# Variants of a minibinder against a Bifidobacterium HicB family protein

The target was a protein of a HicB family toxin-antitoxin system from Bifidobacterium.

Target sequence: MKTYQVIVRPGEKYWILEIPGIGFTQARTTAEIESMARDLITVMTQDADFALTVETKLPQSVQEHLDEARRLRKEEAECRSNAARETRAAAQELHGMGLALQQIGDILGVSRQRAHQLVNA

Starting binder: SEAEEKLLEILKGIEKDPKETAKKLAKLILKVDDLDTLIFMLKKLKEKFRKVDDDRVQGYIIQGQSVANFMLNEYAKKHGVDVSPYQ

Modelled complex:
Amino acid sequence: MKTYQVIVRPGEKYWILEIPGIGFTQARTTAEIESMARDLITVMTQDADFALTVETKLPQSVQEHLDEARRLRKEEAECRSNAARETRAAAQELHGMGLALQQIGDILGVSRQRAHQLVNA
Amino acid sequence: SEAEEKLLEILKGIEKDPKETAKKLAKLILKVDDLDTLIFMLKKLKEKFRKVDDDRVQGYIIQGQSVANFMLNEYAKKHGVDVSPYQ
Repeated sequence: MKTYQVIVRPGEKYWILEIPGIGFTQARTTAEIESMARDLITVMTQDADFALTVETKLPQSVQEHLDEARRLRKEEAECRSNAARETRAAAQELHGMGLALQQIGDILGVSRQRAHQLVNA
Repeated sequence: SEAEEKLLEILKGIEKDPKETAKKLAKLILKVDDLDTLIFMLKKLKEKFRKVDDDRVQGYIIQGQSVANFMLNEYAKKHGVDVSPYQ
């Protein structure tokens, strides 16, 4: 089974796909990269039985920004998880104090139904 | 020529069914062994690219261009000529 290299570079509003020995195509999104590359190789070789290796070539400064954004999103997810835990704890304490679900919802800024879910989490 | 007219007819489907149209374009272009016909085909594919706004459709037009450029390169190897001015 033959393996083709797909070199992915950014274009103006699309990805430029270079497939050495085959040609060029483009993809609107990263999700379409493999399908667009496979379509070109298939038409050029008349063979659909092959593998791809995909390599993205971005400027180093762009890659550094992307890495930092990924790190920050991970921290955001952890903060969101921690905040959700504290909100559940607050709901459960208010319930233990005898507050009605409507009161708990009003305090937390959520519906009575959501307050019920939080108390029982 | 017949091949040139067939290219234009096939290309009419590029926006409605881009993947199938690209397959038809490739099958046609891969049979062409005439320089002037290949130059015509590449020119028309570039013209169509500029008229289309849909990025996915553009990607399949580029695939047609890649096939035409491949055939131009094969012509250059076979005849010992420089086809880069047409690309």

Every structure and binding outcome below is a prediction drawn from a modelled interface, and none was measured.

## Round 1: p.Ala26Leu, p.Arg56Lys, p.Gln63Thr

Bearing p.Ala26Leu, p.Arg56Lys and p.Gln63Thr, the binder was predicted to bind less strongly than the template (the best design so far, initially the starting binder). Binder Gln63 had hydrogen-bonded to target Thr25 and the Met36 backbone, which the shorter threonine may not reach. Binder Ala26 had rested on target Val43, while Arg56 was peripheral. The variant could not be placed reliably on the target and was dropped.

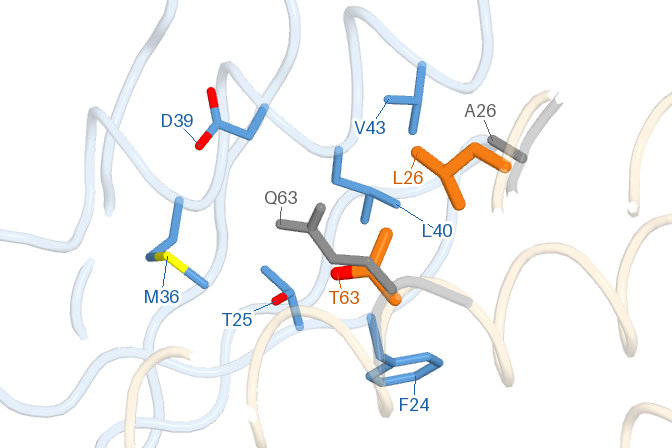
p.Gln63Thr and p.Ala26Leu overlaid on the template pose, with old side chains gray, new ones orange and target residues, including Thr25, Met36 and Val43, blue. Each close-up shows one of several predicted models, with close polar atoms joined by dashes; the description keeps to bonds found in a majority of the models.

## Round 2: p.Gln58Lys, p.Tyr60Leu

The predicted consequence of p.Gln58Lys and p.Tyr60Leu was weakened binding. In the template, Gln58 hydrogen-bonded to target Gln26, and Tyr60 lay against target Met36 and hydrogen-bonded to Asp39. Leucine has no hydroxyl to offer that carboxylate, a plausible cost, although the new contacts were uncertain.

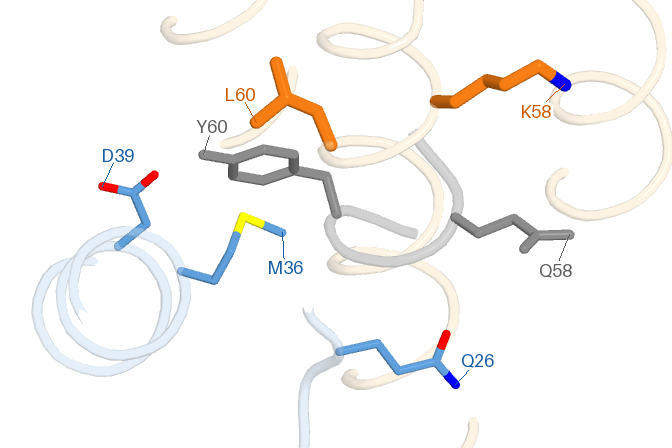
p.Tyr60Leu and p.Gln58Lys with target Gln26, Met36 and Asp39.

## Round 3: p.Gln58His, p.Ile62Asn

The binder carrying p.Gln58His and p.Ile62Asn underperformed the template in modelled binding, with no dependable pose. Binder Ile62 had covered the target strand from Phe24 to Gln26, and a small polar asparagine probably covered it poorly. Histidine may also have disturbed the hydrogen bond to target Gln26.

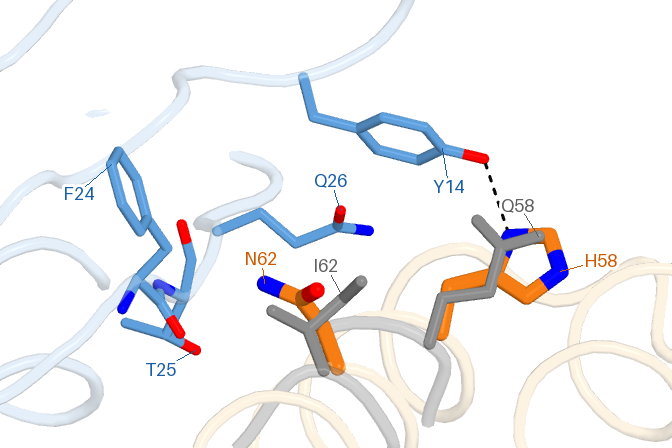
p.Ile62Asn and p.Gln58His with target Phe24, Thr25 and Gln26.

## Round 4: p.Lys23Tyr, p.Val67Thr, p.Phe70Val

With p.Lys23Tyr, p.Val67Thr and p.Phe70Val, the binder was expected to bind less strongly. Template Val67 and Phe70 both contacted target Met44, whereas Lys23 only grazed target Val43. The new arrangement was unresolved, but adding a hydroxyl and removing a ring may have eroded the nonpolar cover over that methionine.

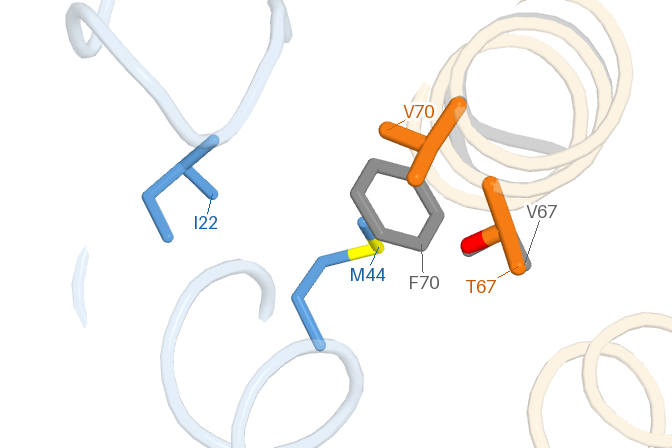
p.Phe70Val and p.Val67Thr overlaid on the template pose, with target Ile22 and Met44.

## Round 5: p.Ala26Gly, p.Arg56Pro, p.Tyr60Leu

The computed effect of p.Ala26Gly, p.Arg56Pro and p.Tyr60Leu was weaker binding, without a trustworthy placement. The mutations removed the methyl group facing target Val43 and the hydroxyl available to target Asp39. Glycine and proline may also have destabilized binder helices 2 and 4, respectively.

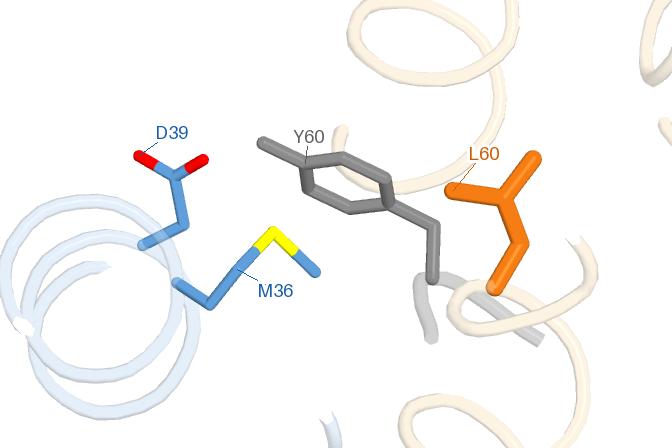
p.Tyr60Leu with target Met36 and Asp39.

## Round 6: p.Arg56Met, p.Gly59Thr, p.Ser66Trp

The variant carrying p.Arg56Met, p.Gly59Thr and p.Ser66Trp fell below the template in predicted binding. The binder's Gly59 backbone had hydrogen-bonded to target Thr25, and its Ser66 to the target Phe24 backbone, while its Arg56 made little contact. Larger residues might obstruct this close approach to the strand, though no reliable pose was available to show it.

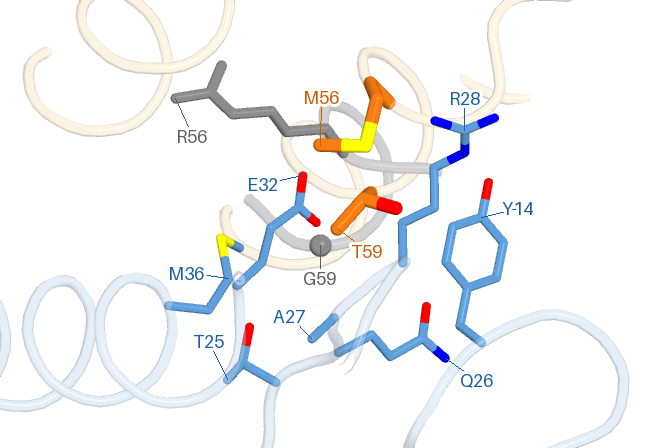
p.Gly59Thr and p.Arg56Met with target Thr25, Gln26, Glu32 and Met36.

## Round 7: p.Asp55Glu, p.Gly59Tyr, p.Gln63Lys

Bearing p.Asp55Glu, p.Gly59Tyr and p.Gln63Lys, the binder was predicted to bind less strongly, and its position was ill defined. Template Asp55 lay against target Arg28, and glutamate kept its charge. The other changes were more drastic: tyrosine may have crowded target Thr25, and lysine would bring a charge beside the nonpolar target Leu40.

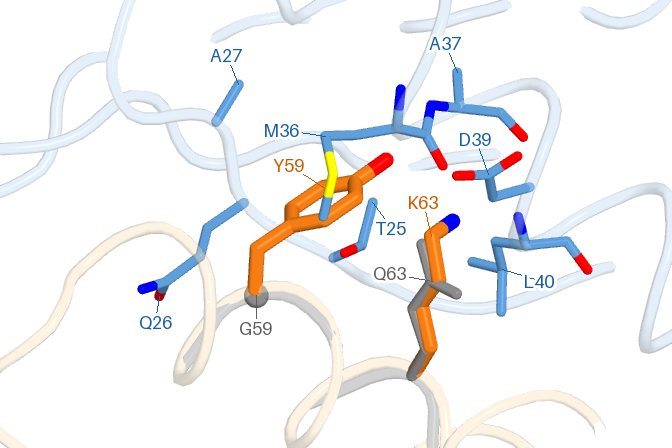
p.Gln63Lys and p.Gly59Tyr overlaid on the template pose, with target Thr25, Met36, Asp39 and Leu40.

## Round 8: p.Tyr60Arg, p.Gln63Lys, p.Phe70Tyr

The modelled consequence of p.Tyr60Arg, p.Gln63Lys and p.Phe70Tyr was weakened binding. Binder Tyr60 and Gln63 had both touched target Asp39, yet making them positive yielded no convincing complex. Their other partners, including target Met36 and Leu40, may disfavor charge, and the added tyrosine hydroxyl may have suited target Met44 poorly.

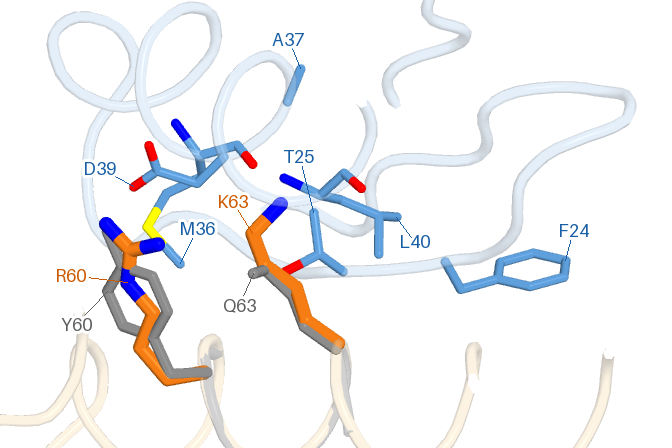
p.Gln63Lys and p.Tyr60Arg overlaid on the template pose, with target Met36, Asp39 and Leu40.

## Round 9: p.Lys19Arg, p.Lys23Glu, p.Leu30Ile

The binder carrying p.Lys19Arg, p.Lys23Glu and p.Leu30Ile trailed the template in computed binding. On binder helix 2, Lys19 had formed a salt bridge with target Asp39, while Lys23 and Leu30 brushed target Val43. Arginine may have altered the bridge, or glutamate repelled the aspartate, but the new contacts could not be assigned.

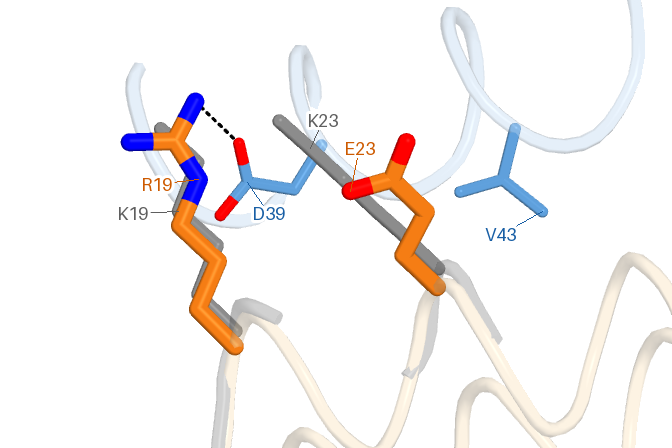
p.Lys19Arg and p.Lys23Glu with target Asp39 and Val43.

## Round 10: p.Asp53Asn, p.Gly59Asn, p.Ser66Ala

With p.Asp53Asn, p.Gly59Asn and p.Ser66Ala, the binder was expected to bind less strongly, in an uncertain orientation. Its loop residue Asp53 had made no consistent contact, so the likelier causes were added bulk near target Thr25 and loss of the hydroxyl bonded to the target Phe24 backbone.

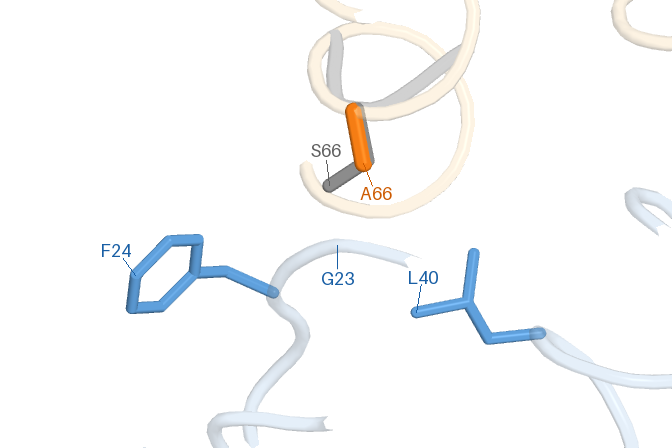
p.Ser66Ala overlaid on the template pose, with target Gly23, Phe24 and Leu40.

## Round 11: p.Gln58Tyr, p.Gly59Val, p.Gln63Lys

The predicted result of p.Gln58Tyr, p.Gly59Val and p.Gln63Lys was weaker binding. Each replaced residue had hydrogen-bonded to target Thr25 or Gln26. The variant could not be positioned with confidence, but a ring, a branched side chain and a charge together plausibly disrupted the fit along this strand.

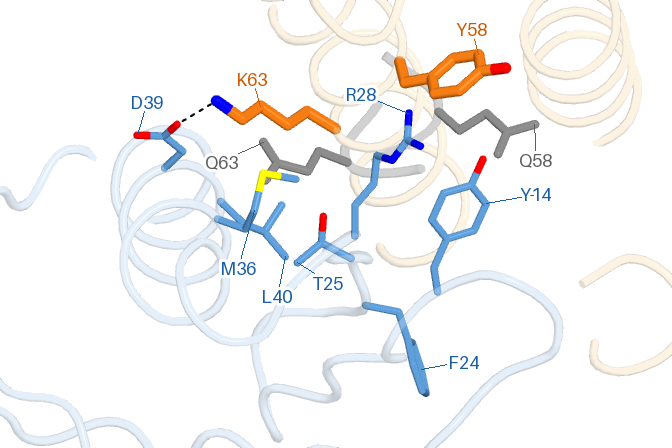
p.Gln63Lys and p.Gln58Tyr with target Tyr14, Thr25, Asp39 and Leu40.

## Round 12: p.Lys19Arg, p.Ala26Val, p.Asp55Arg

The variant carrying p.Lys19Arg, p.Ala26Val and p.Asp55Arg underperformed the template in modelled binding, with its contacts undetermined. Arginine at binder position 55 would face a like charge in target Arg28. Valine may also have crowded target Val43, and the salt bridge to target Asp39 may have shifted.

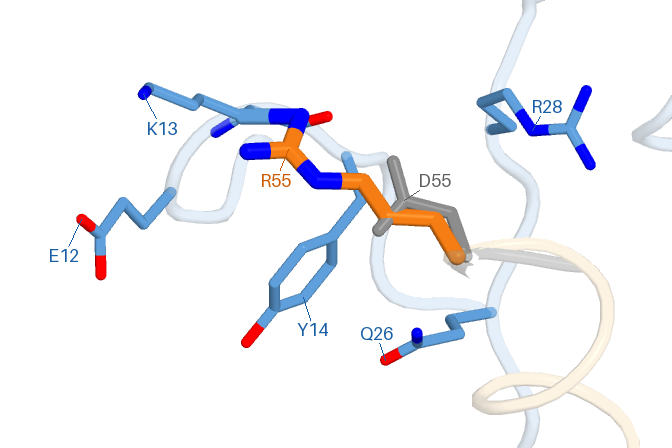
p.Asp55Arg with target Tyr14, Gln26 and Arg28.

## Round 13: p.Lys23Phe, p.Phe49Asn, p.Asp55Glu

Bearing p.Lys23Phe, p.Phe49Asn and p.Asp55Glu, the binder was predicted to bind less strongly and lacked a reliable pose. The template contacts did not explain this well, since Lys23 and Phe49 scarcely reached the target and the change beside target Arg28 was conservative. Binder Phe49, on helix 3, may instead have supported the fold.

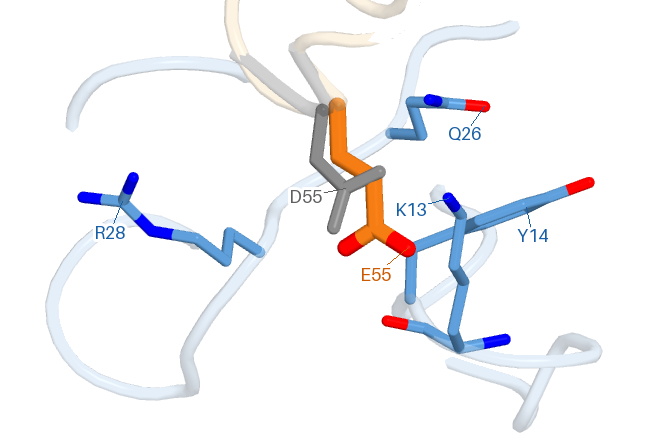
p.Asp55Glu overlaid on the template pose, with target Tyr14, Gln26 and Arg28.

## Round 14: p.Ile62Met, p.Gln63Met

The computed consequence of p.Ile62Met and p.Gln63Met was greatly strengthened binding. Binder Met62 covered target Phe24, Thr25 and Gln26, as isoleucine had. Binder Met63 gave up glutamine's hydrogen bonds, kept its packing against target Thr25, Asp39 and Leu40, and added packing against Met36 and Val43. A long, flexible, nonpolar side chain appeared to suit this surface between strand and helix, although neither mutation was tested alone.

Elsewhere, binder Asp55 now touched target Tyr14 and lay near the like charge of target Glu32. This variant replaced the starting binder as the template.

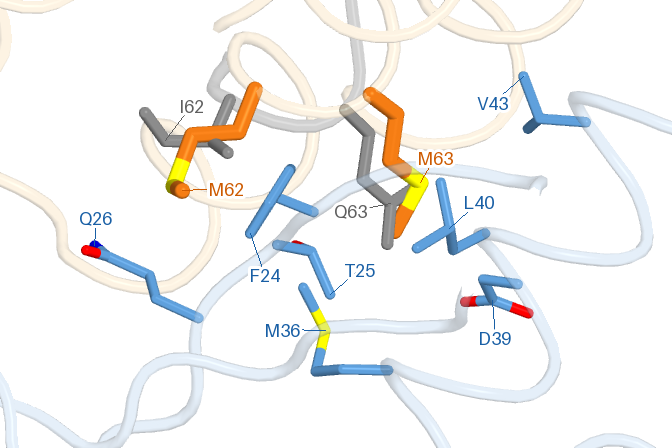
p.Gln63Met and p.Ile62Met with target Phe24, Thr25, Met36, Leu40 and Val43.

## Round 15: p.Lys23Arg, p.Asp55Pro, p.Pro85Lys

The binder carrying p.Lys23Arg, p.Asp55Pro and p.Pro85Lys outperformed the template in predicted binding. Its Pro55 retained the contacts with target Tyr14 and Arg28 and the backbone hydrogen bond to Gln26, while shedding the negative charge near target Glu32. Relief of that repulsion was a likely contributor, as binder Arg23 remained marginal and Lys85 had no stable target partner. All three mutations were carried forward.

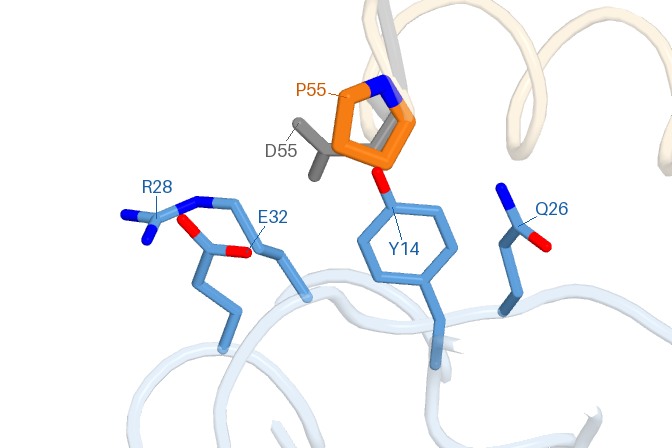
p.Asp55Pro with target Tyr14, Gln26, Arg28 and Glu32.

## Round 16: p.Arg23Glu, p.Phe49Arg, p.Gln58Leu

The modelled effect of p.Arg23Glu, p.Phe49Arg and p.Gln58Leu was much weaker binding. Binder Leu58 could not keep the hydrogen bond to target Gln26 and only skimmed it, and binder Arg49 lost phenylalanine's faint contact with the same residue. Target Val43 was still grazed by binder Glu23 but lost its packing with binder Met63, suggesting that the disturbance reached the center of the interface. The template was retained.

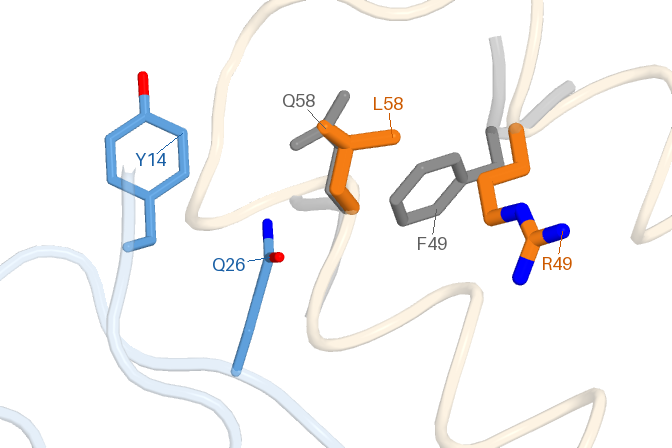
p.Gln58Leu and p.Phe49Arg with target Tyr14 and Gln26.

## Round 17: p.Arg23Lys, p.Pro55Trp, p.Val67Ala

With p.Arg23Lys, p.Pro55Trp and p.Val67Ala, the binder was predicted to bind more strongly. Its Trp55 kept proline's contacts and extended to target Ala27, Glu32 and Met36, although binder Met63 no longer lay against that methionine. Binder Ala67 still met target Met44, and the restored Lys23 stayed peripheral. The broad, uncharged indole was the most plausible source of the gain, but its effect was not isolated. The variant became the template.

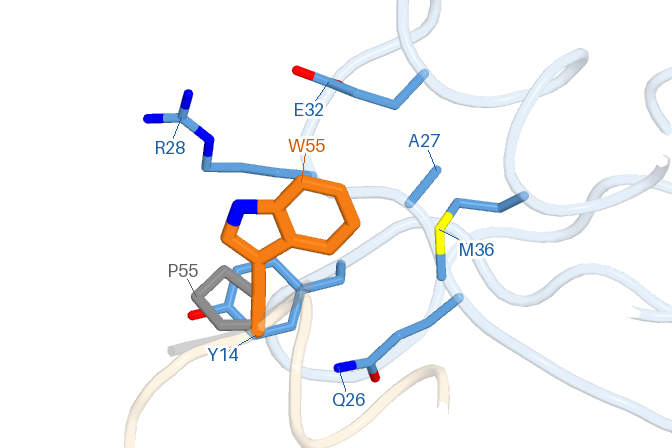
p.Pro55Trp with target Tyr14, Ala27, Arg28, Glu32 and Met36.

## Round 18: p.Tyr60Leu, p.Met62Thr, p.Met63Ser

The predicted consequence of p.Tyr60Leu, p.Met62Thr and p.Met63Ser was greatly weakened binding. Binder Leu60 lost the contact with target Met36 and the hydrogen bond to Asp39. Binder Thr62 traded its strand packing for a hydrogen bond to the target Phe24 backbone, and binder Ser63 reached only target Val43. Target Met44 gained binder Ser66 as a partner but lost Phe70. The new contacts apparently did not compensate for shrinking the central side chains, and the variant was dropped.

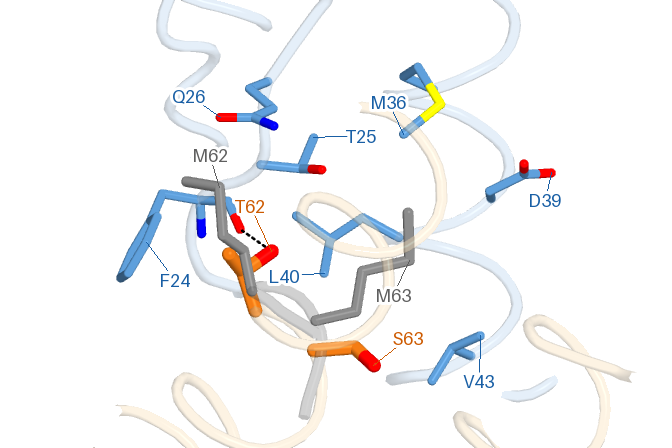
p.Met63Ser and p.Met62Thr with target Phe24, Thr25, Leu40 and Val43.

## Final design and target preferences

The best design was that of round 17, with far stronger predicted binding than the starting binder. It differed from the start by p.Asp55Trp, p.Ile62Met, p.Gln63Met, p.Val67Ala and p.Pro85Lys.

Final binder: SEAEEKLLEILKGIEKDPKETAKKLAKLILKVDDLDTLIFMLKKLKEKFRKVDDWRVQGYIMMGQSAANFMLNEYAKKHGVDVSKYQ

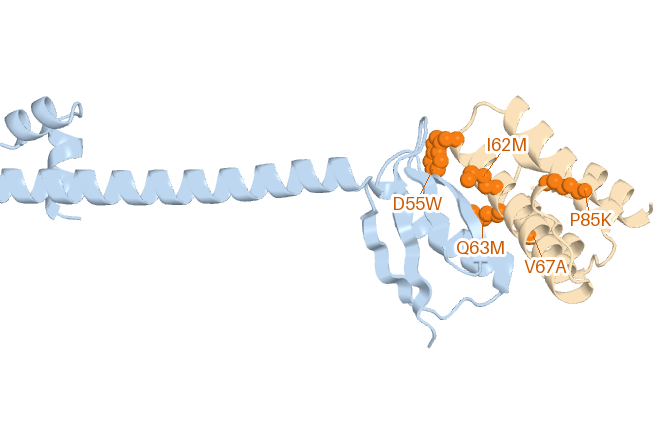
The final complex, with the target pale blue, the binder pale orange and side chains differing from the start as orange spheres.

Because mutations were always combined, preferences at single positions remained inferences. Binder helix 4 carried most of the interface, and there the predictions favored large, uncharged side chains at positions 55, 62 and 63: tryptophan among target Tyr14, Arg28 and Glu32, methionine over the target strand, and methionine between target Thr25 and Leu40.

They also favored keeping the binder's polar contacts: Gln58 with target Gln26, the Gly59 backbone with target Thr25, Ser66 with the target Phe24 backbone, and Tyr60 and Lys19 with target Asp39. Nonpolar residues completed the site, with binder Ala26 on target Val43 and binder Leu30, Ala67 and Phe70 around target Met44.

In the binder, the predictions disfavored a charge at position 55, replacement of Gln58 or Tyr60, added bulk at 59, short polar residues at 62 or 63, and lysine at 63.